# Substitutions in an antibody Fv against a Rhododendron Myb/SANT-like protein

The starting design was an antibody Fv modelled against a largely helical surface of a Myb/SANT-like domain-containing protein from Rhododendron.

Target sequence: MASRPPPRHNWVQAEEILLISVLKSMVESQLWTTRSGHFRPSYLSYLKRIMDSDFPNAAIEEWHIEAKVKKWRRTCFIIVDLLDRPGFEWDASQNMVVAEDDVWTAFLQVNRQARVARDVQFPMLDDWRVCFIPPPDEPEE

Starting design: VH: EVKLVESGGGLVKPGGSLKLSCTASGIKSDSYSSSWVRQIPEKRLEWVASILPTGKTKYPDSVKGRFTISRDNVRNILYLQMSSLRSEDTALYYCARSLELLYWGQGTLVTVSS VL: DIVMTQAAFSNPVTLGTSASISCRSTKSLRLSKDLHLLYWYLQKPGQSPQLLIYQASYPVSGVPDRFSSSGSGTDFTLRISRVEAEDVGVYYCAQTLEYPYTFGGGTKLEIK

In silico complex, binder last:
Amino acid sequence: MASRPPPRHNWVQAEEILLISVLKSMVESQLWTTRSGHFRPSYLSYLKRIMDSDFPNAAIEEWHIEAKVKKWRRTCFIIVDLLDRPGFEWDASQNMVVAEDDVWTAFLQVNRQARVARDVQFPMLDDWRVCFIPPPDEPEE
Amino acid sequence: EVKLVESGGGLVKPGGSLKLSCTASGIKSDSYSSSWVRQIPEKRLEWVASILPTGKTKYPDSVKGRFTISRDNVRNILYLQMSSLRSEDTALYYCARSLELLYWGQGTLVTVSS
Amino acid sequence: DIVMTQAAFSNPVTLGTSASISCRSTKSLRLSKDLHLLYWYLQKPGQSPQLLIYQASYPVSGVPDRFSSSGSGTDFTLRISRVEAEDVGVYYCAQTLEYPYTFGGGTKLEIK
């Protein structure tokens, strides 16, 4: 028997703003991350309590939060990888990855996961970099 | 290093008003929850206000309706507007950052006396 | 509101011996199996409070390993295994489980 997919939560901007701000605080404070950059156990319970306090009727569960954070992290890595490649640039006015159509077509033939970044705005990319991209080990000169 | 500096304390008569400010440096992100905590000398600490990144504010009943926490995102300044001040509001006022009150300033003294 | 209770003074201690500071809450501070939203602060004379222990069990970076915390639910203990002169001050427990956030009345550690 096929299992039913878990219920989804339809995230609104205010919920996303709170979630990303708490994540940034957790990373910057280092109270919630290990030395390897992973979150300590029970971090989802902490996030759920905060989300419930501000959005008591949203019925946000830990697995909604986990799915959202995983999707943000995955998308962040895709965008960072694209921007390191020739032909892809960041358009700061649109908050978009831009490239010629033939560059997109050729890249997506072998990297289909990157289609999530085509023609989509990412106003939170800087926030995602803070949360998911470790700082360099050595200062740049 | 994170550094928080409060200002705006002073002597005020009962029923008066005062606006406290807190500046922050050394913080890489300004998306934190921000709070005010006060301390009667050599006595308890009392949380008196928080503002969340969403703009929502929280207050205990002891100051609700009299105190307003706000921020200037352009200048990165936290404020506490205090009105209808009472003698029991006399305290050292600290600003603090994060939901877990990790970073504290040195405090600014508010004295409410006739 | 969650009331946090501490004795105002510890028994005075001899340098190099152990001290314990107790904190009790009127409601369980357990949010999940491994997470208690209880915090320990030290206020040294003339200074602002500084966080020592977060989430009941984790020391902040740079806190000496002679500081430890135990307890769960409503009863928590901060232990200092070899008290030094620099440990003098007032120790506060606090909860962030519910608004209003509340602090204990503080326990003053005195050296004999």

All structures and effects described here were computed rather than measured. Binder residues are marked HC (heavy chain) or LC (light chain) and numbered sequentially along each chain; unmarked residues belong to the target.

The first two HC loops lay against Leu18, Ser21, Ser25, Glu28 and Asp54. In CDR-H3, HC Glu100 hydrogen-bonded to Trp32 and Tyr46, while neighbouring leucines met Ser29, Leu31 and Ile50. The LC covered Leu31, Trp32, Arg40 and the helix from Ser42 to Arg49. Each mutant was made from and compared with the baseline, the best design up to that point.

## HC Y32D + HC K58Y

This mutant was predicted to engage the target more strongly than the starting design did, and it became the baseline. In CDR-H1, HC Tyr32 had rested on Ser25 and Glu28, whereas the aspartate hydrogen-bonded to Ser25. In CDR-H2, HC Lys58 had only grazed Ser53 and Asp54, and the tyrosine hydrogen-bonded to both. Better pairing with these polar residues probably helped, though neither substitution was tested alone.

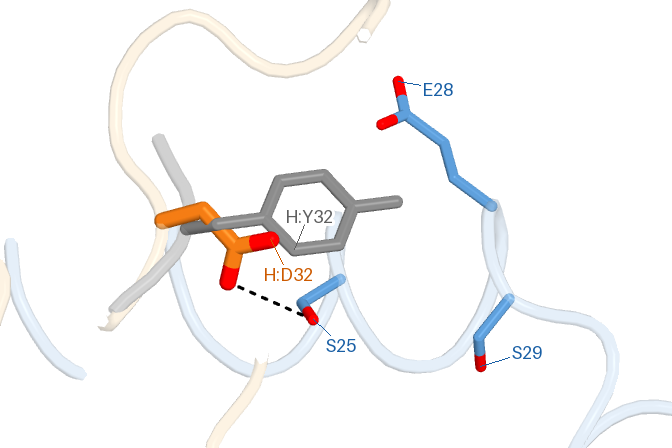
HC Y32D beside Ser25, Glu28 and Ser29, with the old side chain gray, the new one orange and target residues blue. Only one of the repeated predictions is pictured each time, with dashes for its possible hydrogen bonds; a bond that most other predictions lack is treated as absent in the text.

## HC D32P + LC Y54L

Modelling estimated that this pair diminished binding, so it was dropped. Proline leaned on Val22 and Ser25 but could not keep the aspartate's hydrogen bond. Leucine at framework position LC 54 still touched Leu31, without the tyrosine's bond to its backbone. HC Glu100 also lost its bond to Trp32, suggesting that nonpolar contact could not repay several polar losses.

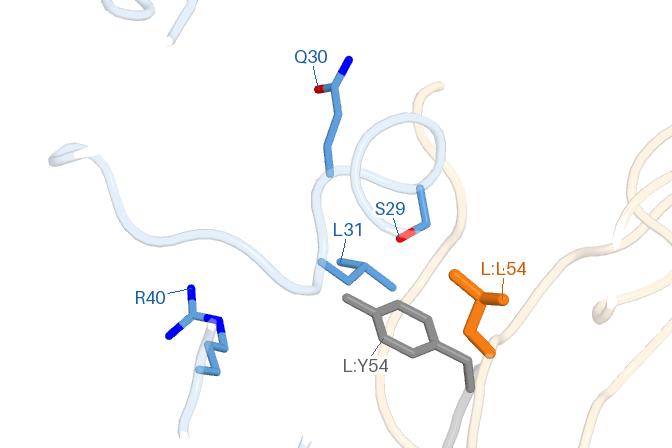
LC Y54L with Ser29, Gln30, Leu31 and Arg40.

## HC P53H + LC L97T

Under these substitutions, predicted affinity moved downward, and the baseline stayed. HC Pro53 in CDR-H2 had sat against Leu18 and Ser21. Histidine made a backbone hydrogen bond to Ser21 and reached Lys24, but left Leu18, a possibly costly hydrophobic loss. HC Ser29 also lost its backbone bond to Glu28, while LC 97 skimmed Arg49 before and after.

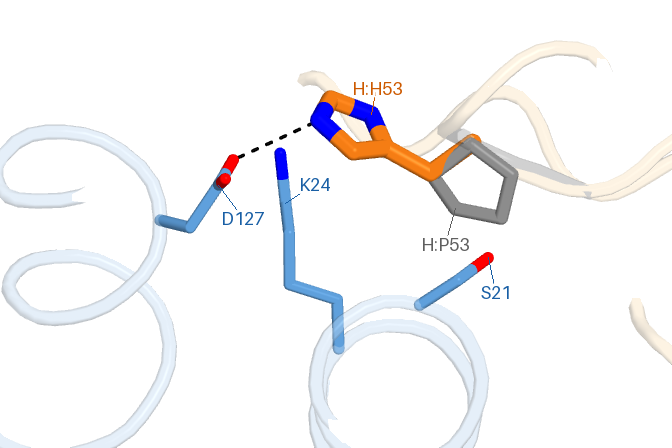
HC P53H near Ser21, Lys24 and Asp127, with the old binder laid onto the new pose.

## HC Y58F + LC L37I

This mutant came out behind the baseline in the prediction and was not kept. Lacking the hydroxyl, HC Phe58 lost the hydrogen bonds to Ser53 and Asp54. In CDR-L1, LC Ile37 gave up the leucine's contact with Tyr46. Either loss could account for the decline.

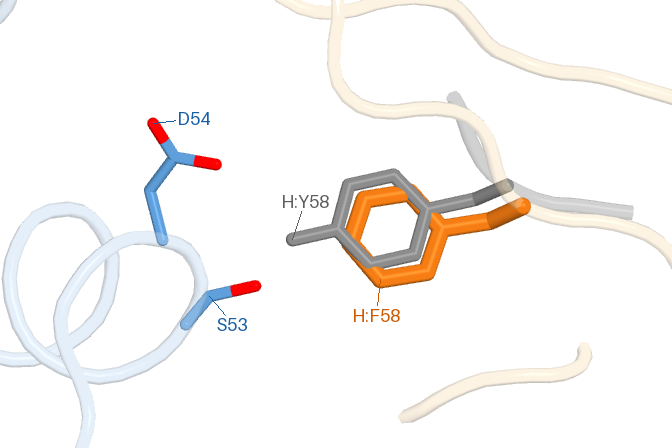
HC Y58F facing Ser53 and Asp54.

## HC S31N + LC Y99F

With these substitutions, the modelled binder held the target about as firmly, and the baseline was retained. HC 31 brushed Ser21 as either serine or asparagine, and LC 99 in CDR-L3 lost only a faint contact with Ser53. These modest changes at the margins apparently mattered little.

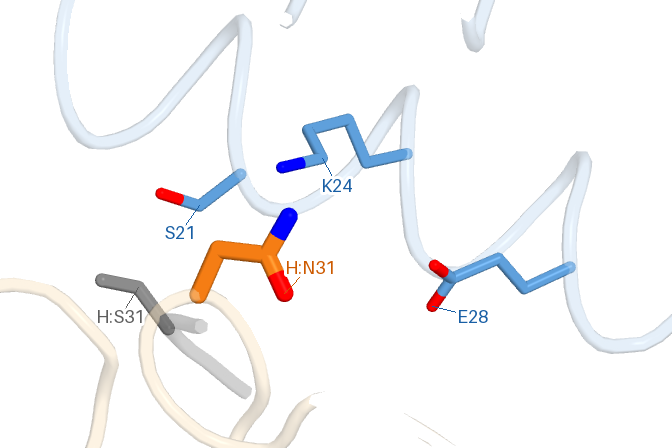
HC S31N near Ser21, Lys24 and Glu28.

## LC S32A + LC V60L

This mutant was predicted to engage the target more strongly than the baseline did, and both substitutions were carried forward. LC Ala32 in CDR-L1 surrendered the serine's hydrogen bond to Ser42 and only grazed Ser42 and Ser45. LC Leu60 in CDR-L2 just reached Leu31, which valine had not, while LC Tyr54 lost its bond to that residue's backbone. The contacts did not explain the gain.

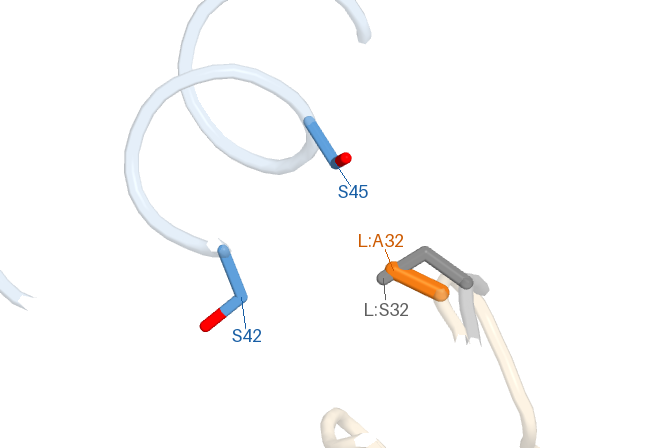
LC S32A beside Ser42 and Ser45.

## HC E100Y + LC T96I

Modelling estimated that this pair greatly diminished binding, and it was discarded. HC Glu100 had nestled among Leu31, Trp32 and Tyr46, hydrogen-bonding to Trp32, and the backbone of LC Thr96 had bonded to Arg49. The mutant could not be placed reliably. A bulky ring may not fit the glutamate's site, but the isoleucine could also have contributed.

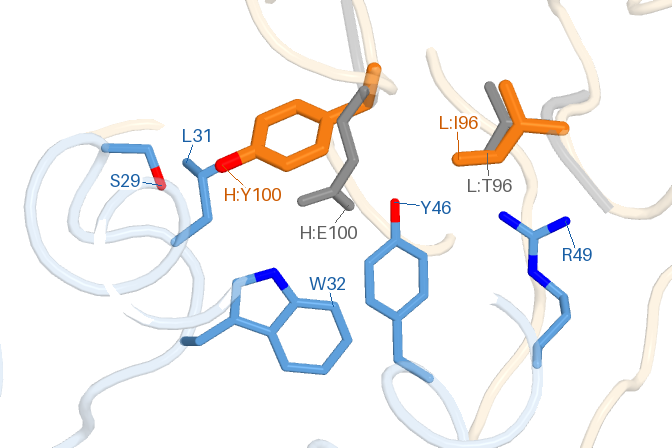
HC E100Y + LC T96I laid onto the earlier pose, with Ser29, Leu31, Trp32, Tyr46 and Arg49.

## LC L37I + LC Y99V

Computed affinity moved downward here, leaving the baseline unchanged. LC Leu37 had pressed against Tyr46 and Arg49, whereas isoleucine scarcely reached Tyr46. LC Val99 lost the tyrosine's light touch on Ser53. Hydrogen bonds returned elsewhere, to Tyr46 and the Leu31 backbone, but apparently did not offset the looser packing.

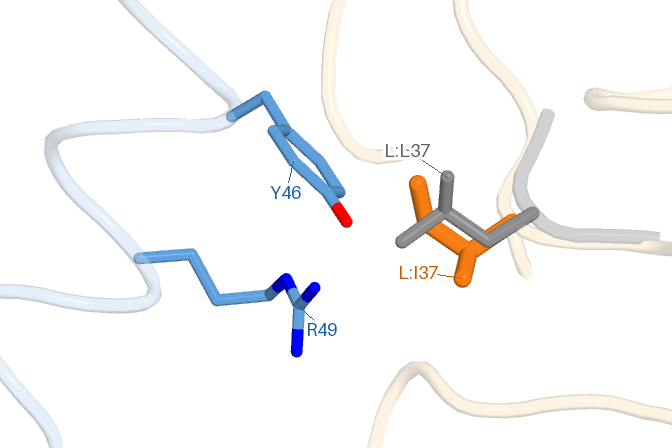
LC L37I next to Tyr46 and Arg49.

## LC A32M + LC L37I

This mutant was predicted to fall far behind the baseline and was dropped. Methionine lay against Ser42 and Ser45 more fully than alanine had, while LC Ile37 kept Tyr46 but lost Arg49. A long nonpolar side chain may suit those small polar residues poorly, although the contacts did not clearly explain so large a fall.

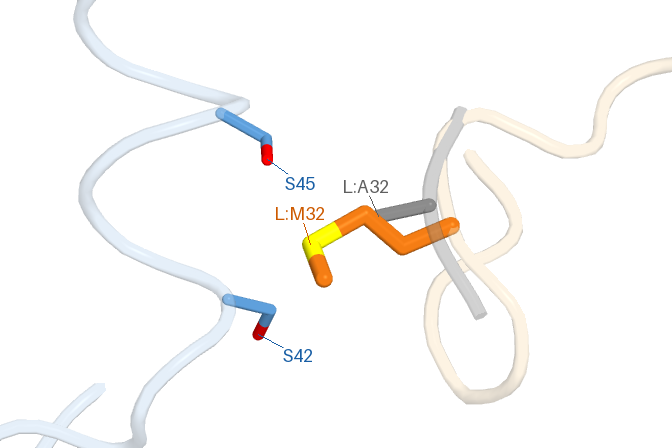
LC A32M beside Ser42 and Ser45.

## HC S98M + HC L102P

With these CDR-H3 substitutions, the modelled binder held the target far less firmly, so neither was kept. HC 98 lost its marginal contact with Ser25, HC 102 came off Ser29, and the Fv adopted a different pose. Proline's restricted backbone or methionine's bulk may have reshaped the loop.

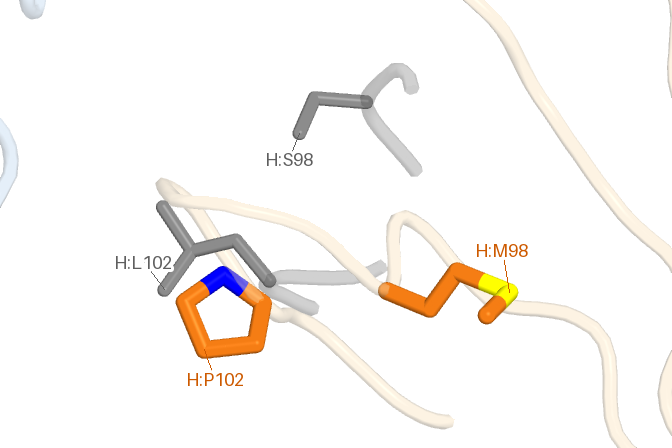
HC S98M + HC L102P, with the old binder laid onto the new pose and no target residue close enough to draw.

## HC Y103S + LC Q55G

This mutant was predicted to engage the target much less strongly than the baseline did, and it was discarded. Its placement was too uncertain to read new contacts. Glycine removed the CDR-L2 side chain that had rested on Trp32 and hydrogen-bonded to Arg40. HC Tyr103 had made no lasting target contact, but may have supported CDR-H3.

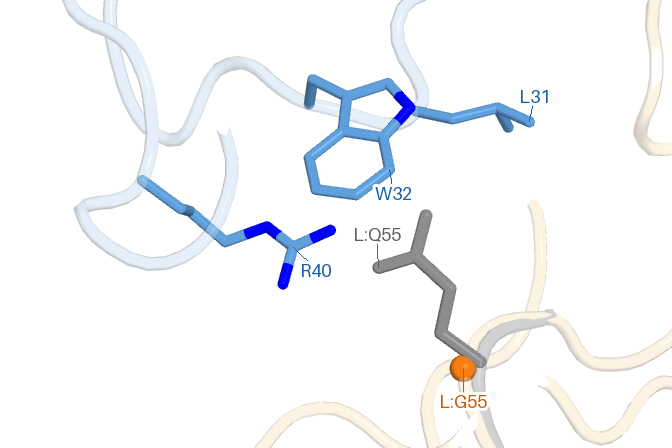
LC Q55G laid onto the earlier pose, with Leu31, Trp32 and Arg40.

## HC L52V + LC L60F

Modelling estimated that this pair diminished binding, and the baseline stood. HC Leu52 in CDR-H2 had skimmed Leu18, Ile50 and Asp54; the shorter valine brushed only Asp54. LC Phe60 made fuller contact with Leu31, but HC Glu100 lost its bond to Trp32 and HC Leu102 left Ser29. Those CDR-H3 losses may have outweighed the added packing.

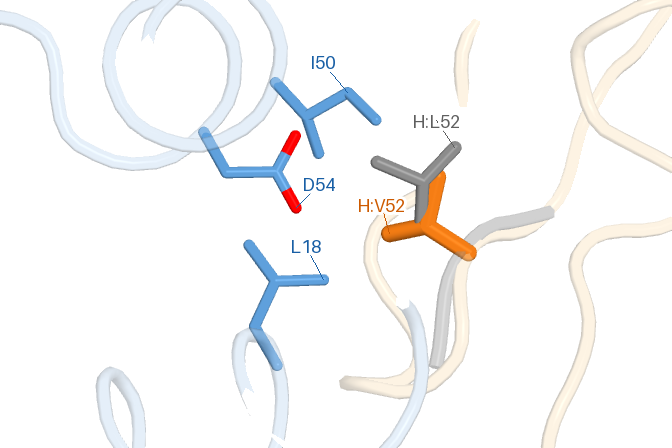
HC L52V near Leu18, Ile50 and Asp54.

## LC L35I + LC Y99R

Under these substitutions, predicted affinity dropped steeply, and both were set aside. LC Arg99 went from the tyrosine's faint contact to a hydrogen bond with Ser53 and a salt bridge with Asp54. However, LC Ile35 in CDR-L1 kept little of the leucine's packing against Trp32 and Ser42, and the pose shifted. The new polar bonds apparently could not compensate.

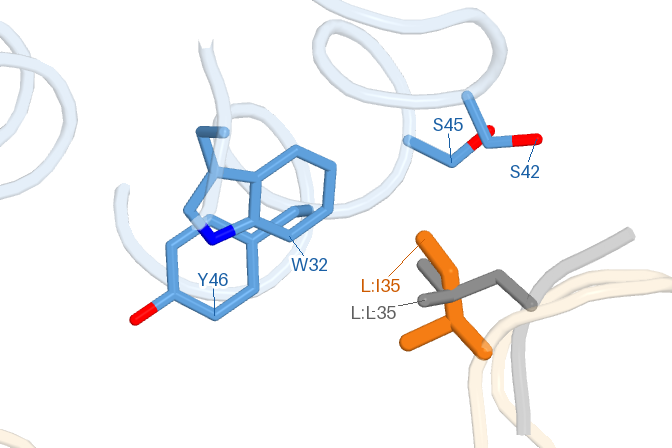
LC L35I with Trp32, Ser42, Ser45 and Tyr46.

## HC Y58R + LC P59L

This mutant came out roughly level with the baseline in the prediction and was not adopted. Like the tyrosine, HC Arg58 hydrogen-bonded to Ser53, and it replaced the hydrogen bond to Asp54 with a salt bridge, plausibly an even trade. LC 59 had no consistent target contact in either form.

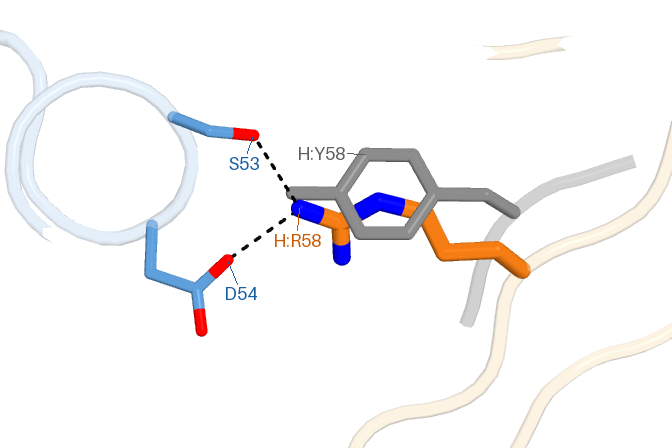
HC Y58R facing Ser53 and Asp54.

## HC S31H + HC L52R

With this pair, the modelled binder held the target more firmly and became the baseline. HC Arg52 replaced the leucine's glancing contacts with packing and a salt bridge to Asp54. HC His31 only brushed Ser21, to which the serine had hydrogen-bonded in the preceding baseline. Charge pairing was a plausible source of the gain, though the two effects were not separated.

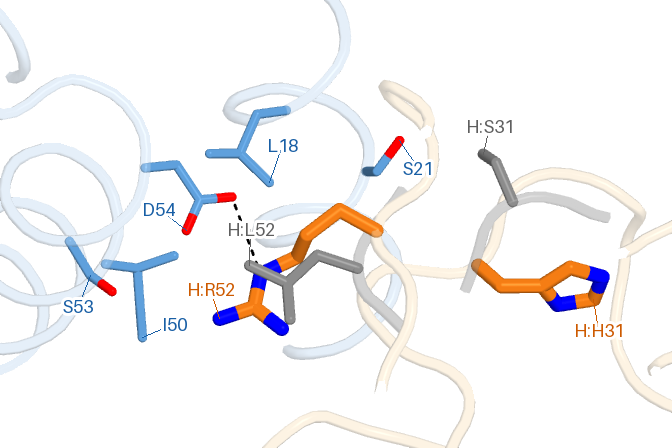
HC S31H + HC L52R with Leu18, Ser21, Ile50, Ser53 and Asp54.

## HC R52K + LC Y54N

This mutant was predicted to engage the target less strongly than the baseline did, and it was dropped. Lysine kept the salt bridge to Asp54 but lost arginine's packing there. LC Asn54 still touched Leu31, while HC Glu100 left Trp32 and hydrogen-bonded to Tyr46. Charge alone may not suffice at HC 52, though the LC substitution could equally have been responsible.

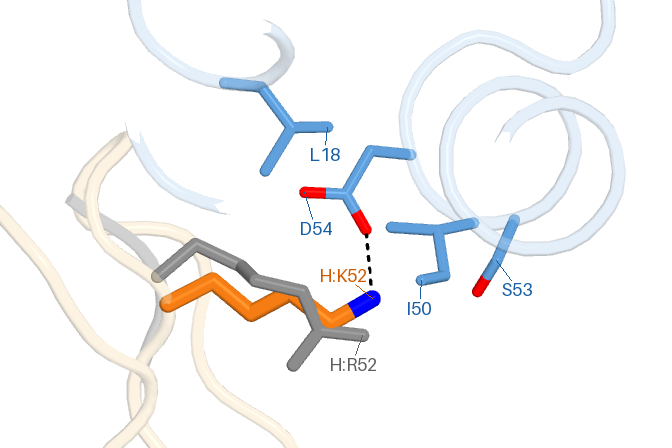
HC R52K near Leu18, Ile50, Ser53 and Asp54.

## The resulting design

The best design carried HC S31H + HC Y32D + HC L52R + HC K58Y + LC S32A + LC V60L. It was predicted to bind far better than the start, with a confidently modelled interface.

Final sequence: VH: EVKLVESGGGLVKPGGSLKLSCTASGIKSDHDSSSWVRQIPEKRLEWVASIRPTGKTYYPDSVKGRFTISRDNVRNILYLQMSSLRSEDTALYYCARSLELLYWGQGTLVTVSS VL: DIVMTQAAFSNPVTLGTSASISCRSTKSLRLAKDLHLLYWYLQKPGQSPQLLIYQASYPLSGVPDRFSSSGSGTDFTLRISRVEAEDVGVYYCAQTLEYPYTFGGGTKLEIK

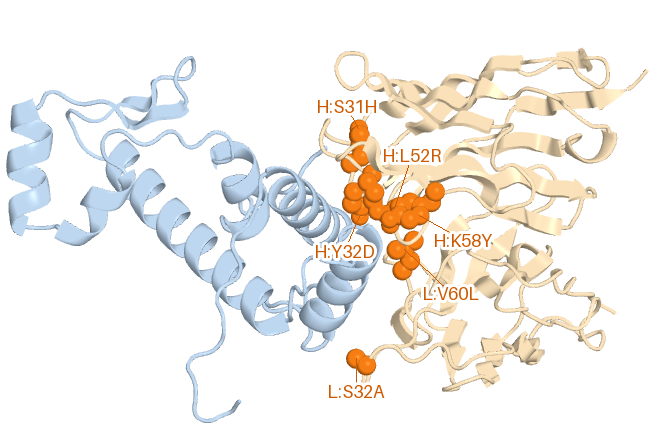
The whole final complex, with the target pale blue, the binder pale orange and side chains that differ from the start as orange spheres.

## What the predictions favored

On the HC side, the predictions favored polar partners for polar helix residues: HC Asp32 for Ser25, HC Arg52 for Asp54, and a large hydrogen-bonding side chain at HC 58, tyrosine or arginine, for Ser53 and Asp54. HC Pro53 and HC Leu99 supplied nonpolar contact with Leu18, Val22 and Ile50.

Around Leu31, Trp32 and Tyr46, they favored keeping HC Glu100, the leucines at HC 102, LC 35 and LC 37, LC Tyr54, and LC Gln55 with its bond to Arg40.

Because substitutions came in pairs, individual blame remained tentative. The changes to avoid were those found in mutants with weaker predicted binding, notably beta-branched replacements for interface leucines, proline at HC 32 or HC 102, bulk at HC 100 or LC 32, and loss of the hydrogen-bonding groups at HC 58 or LC 55.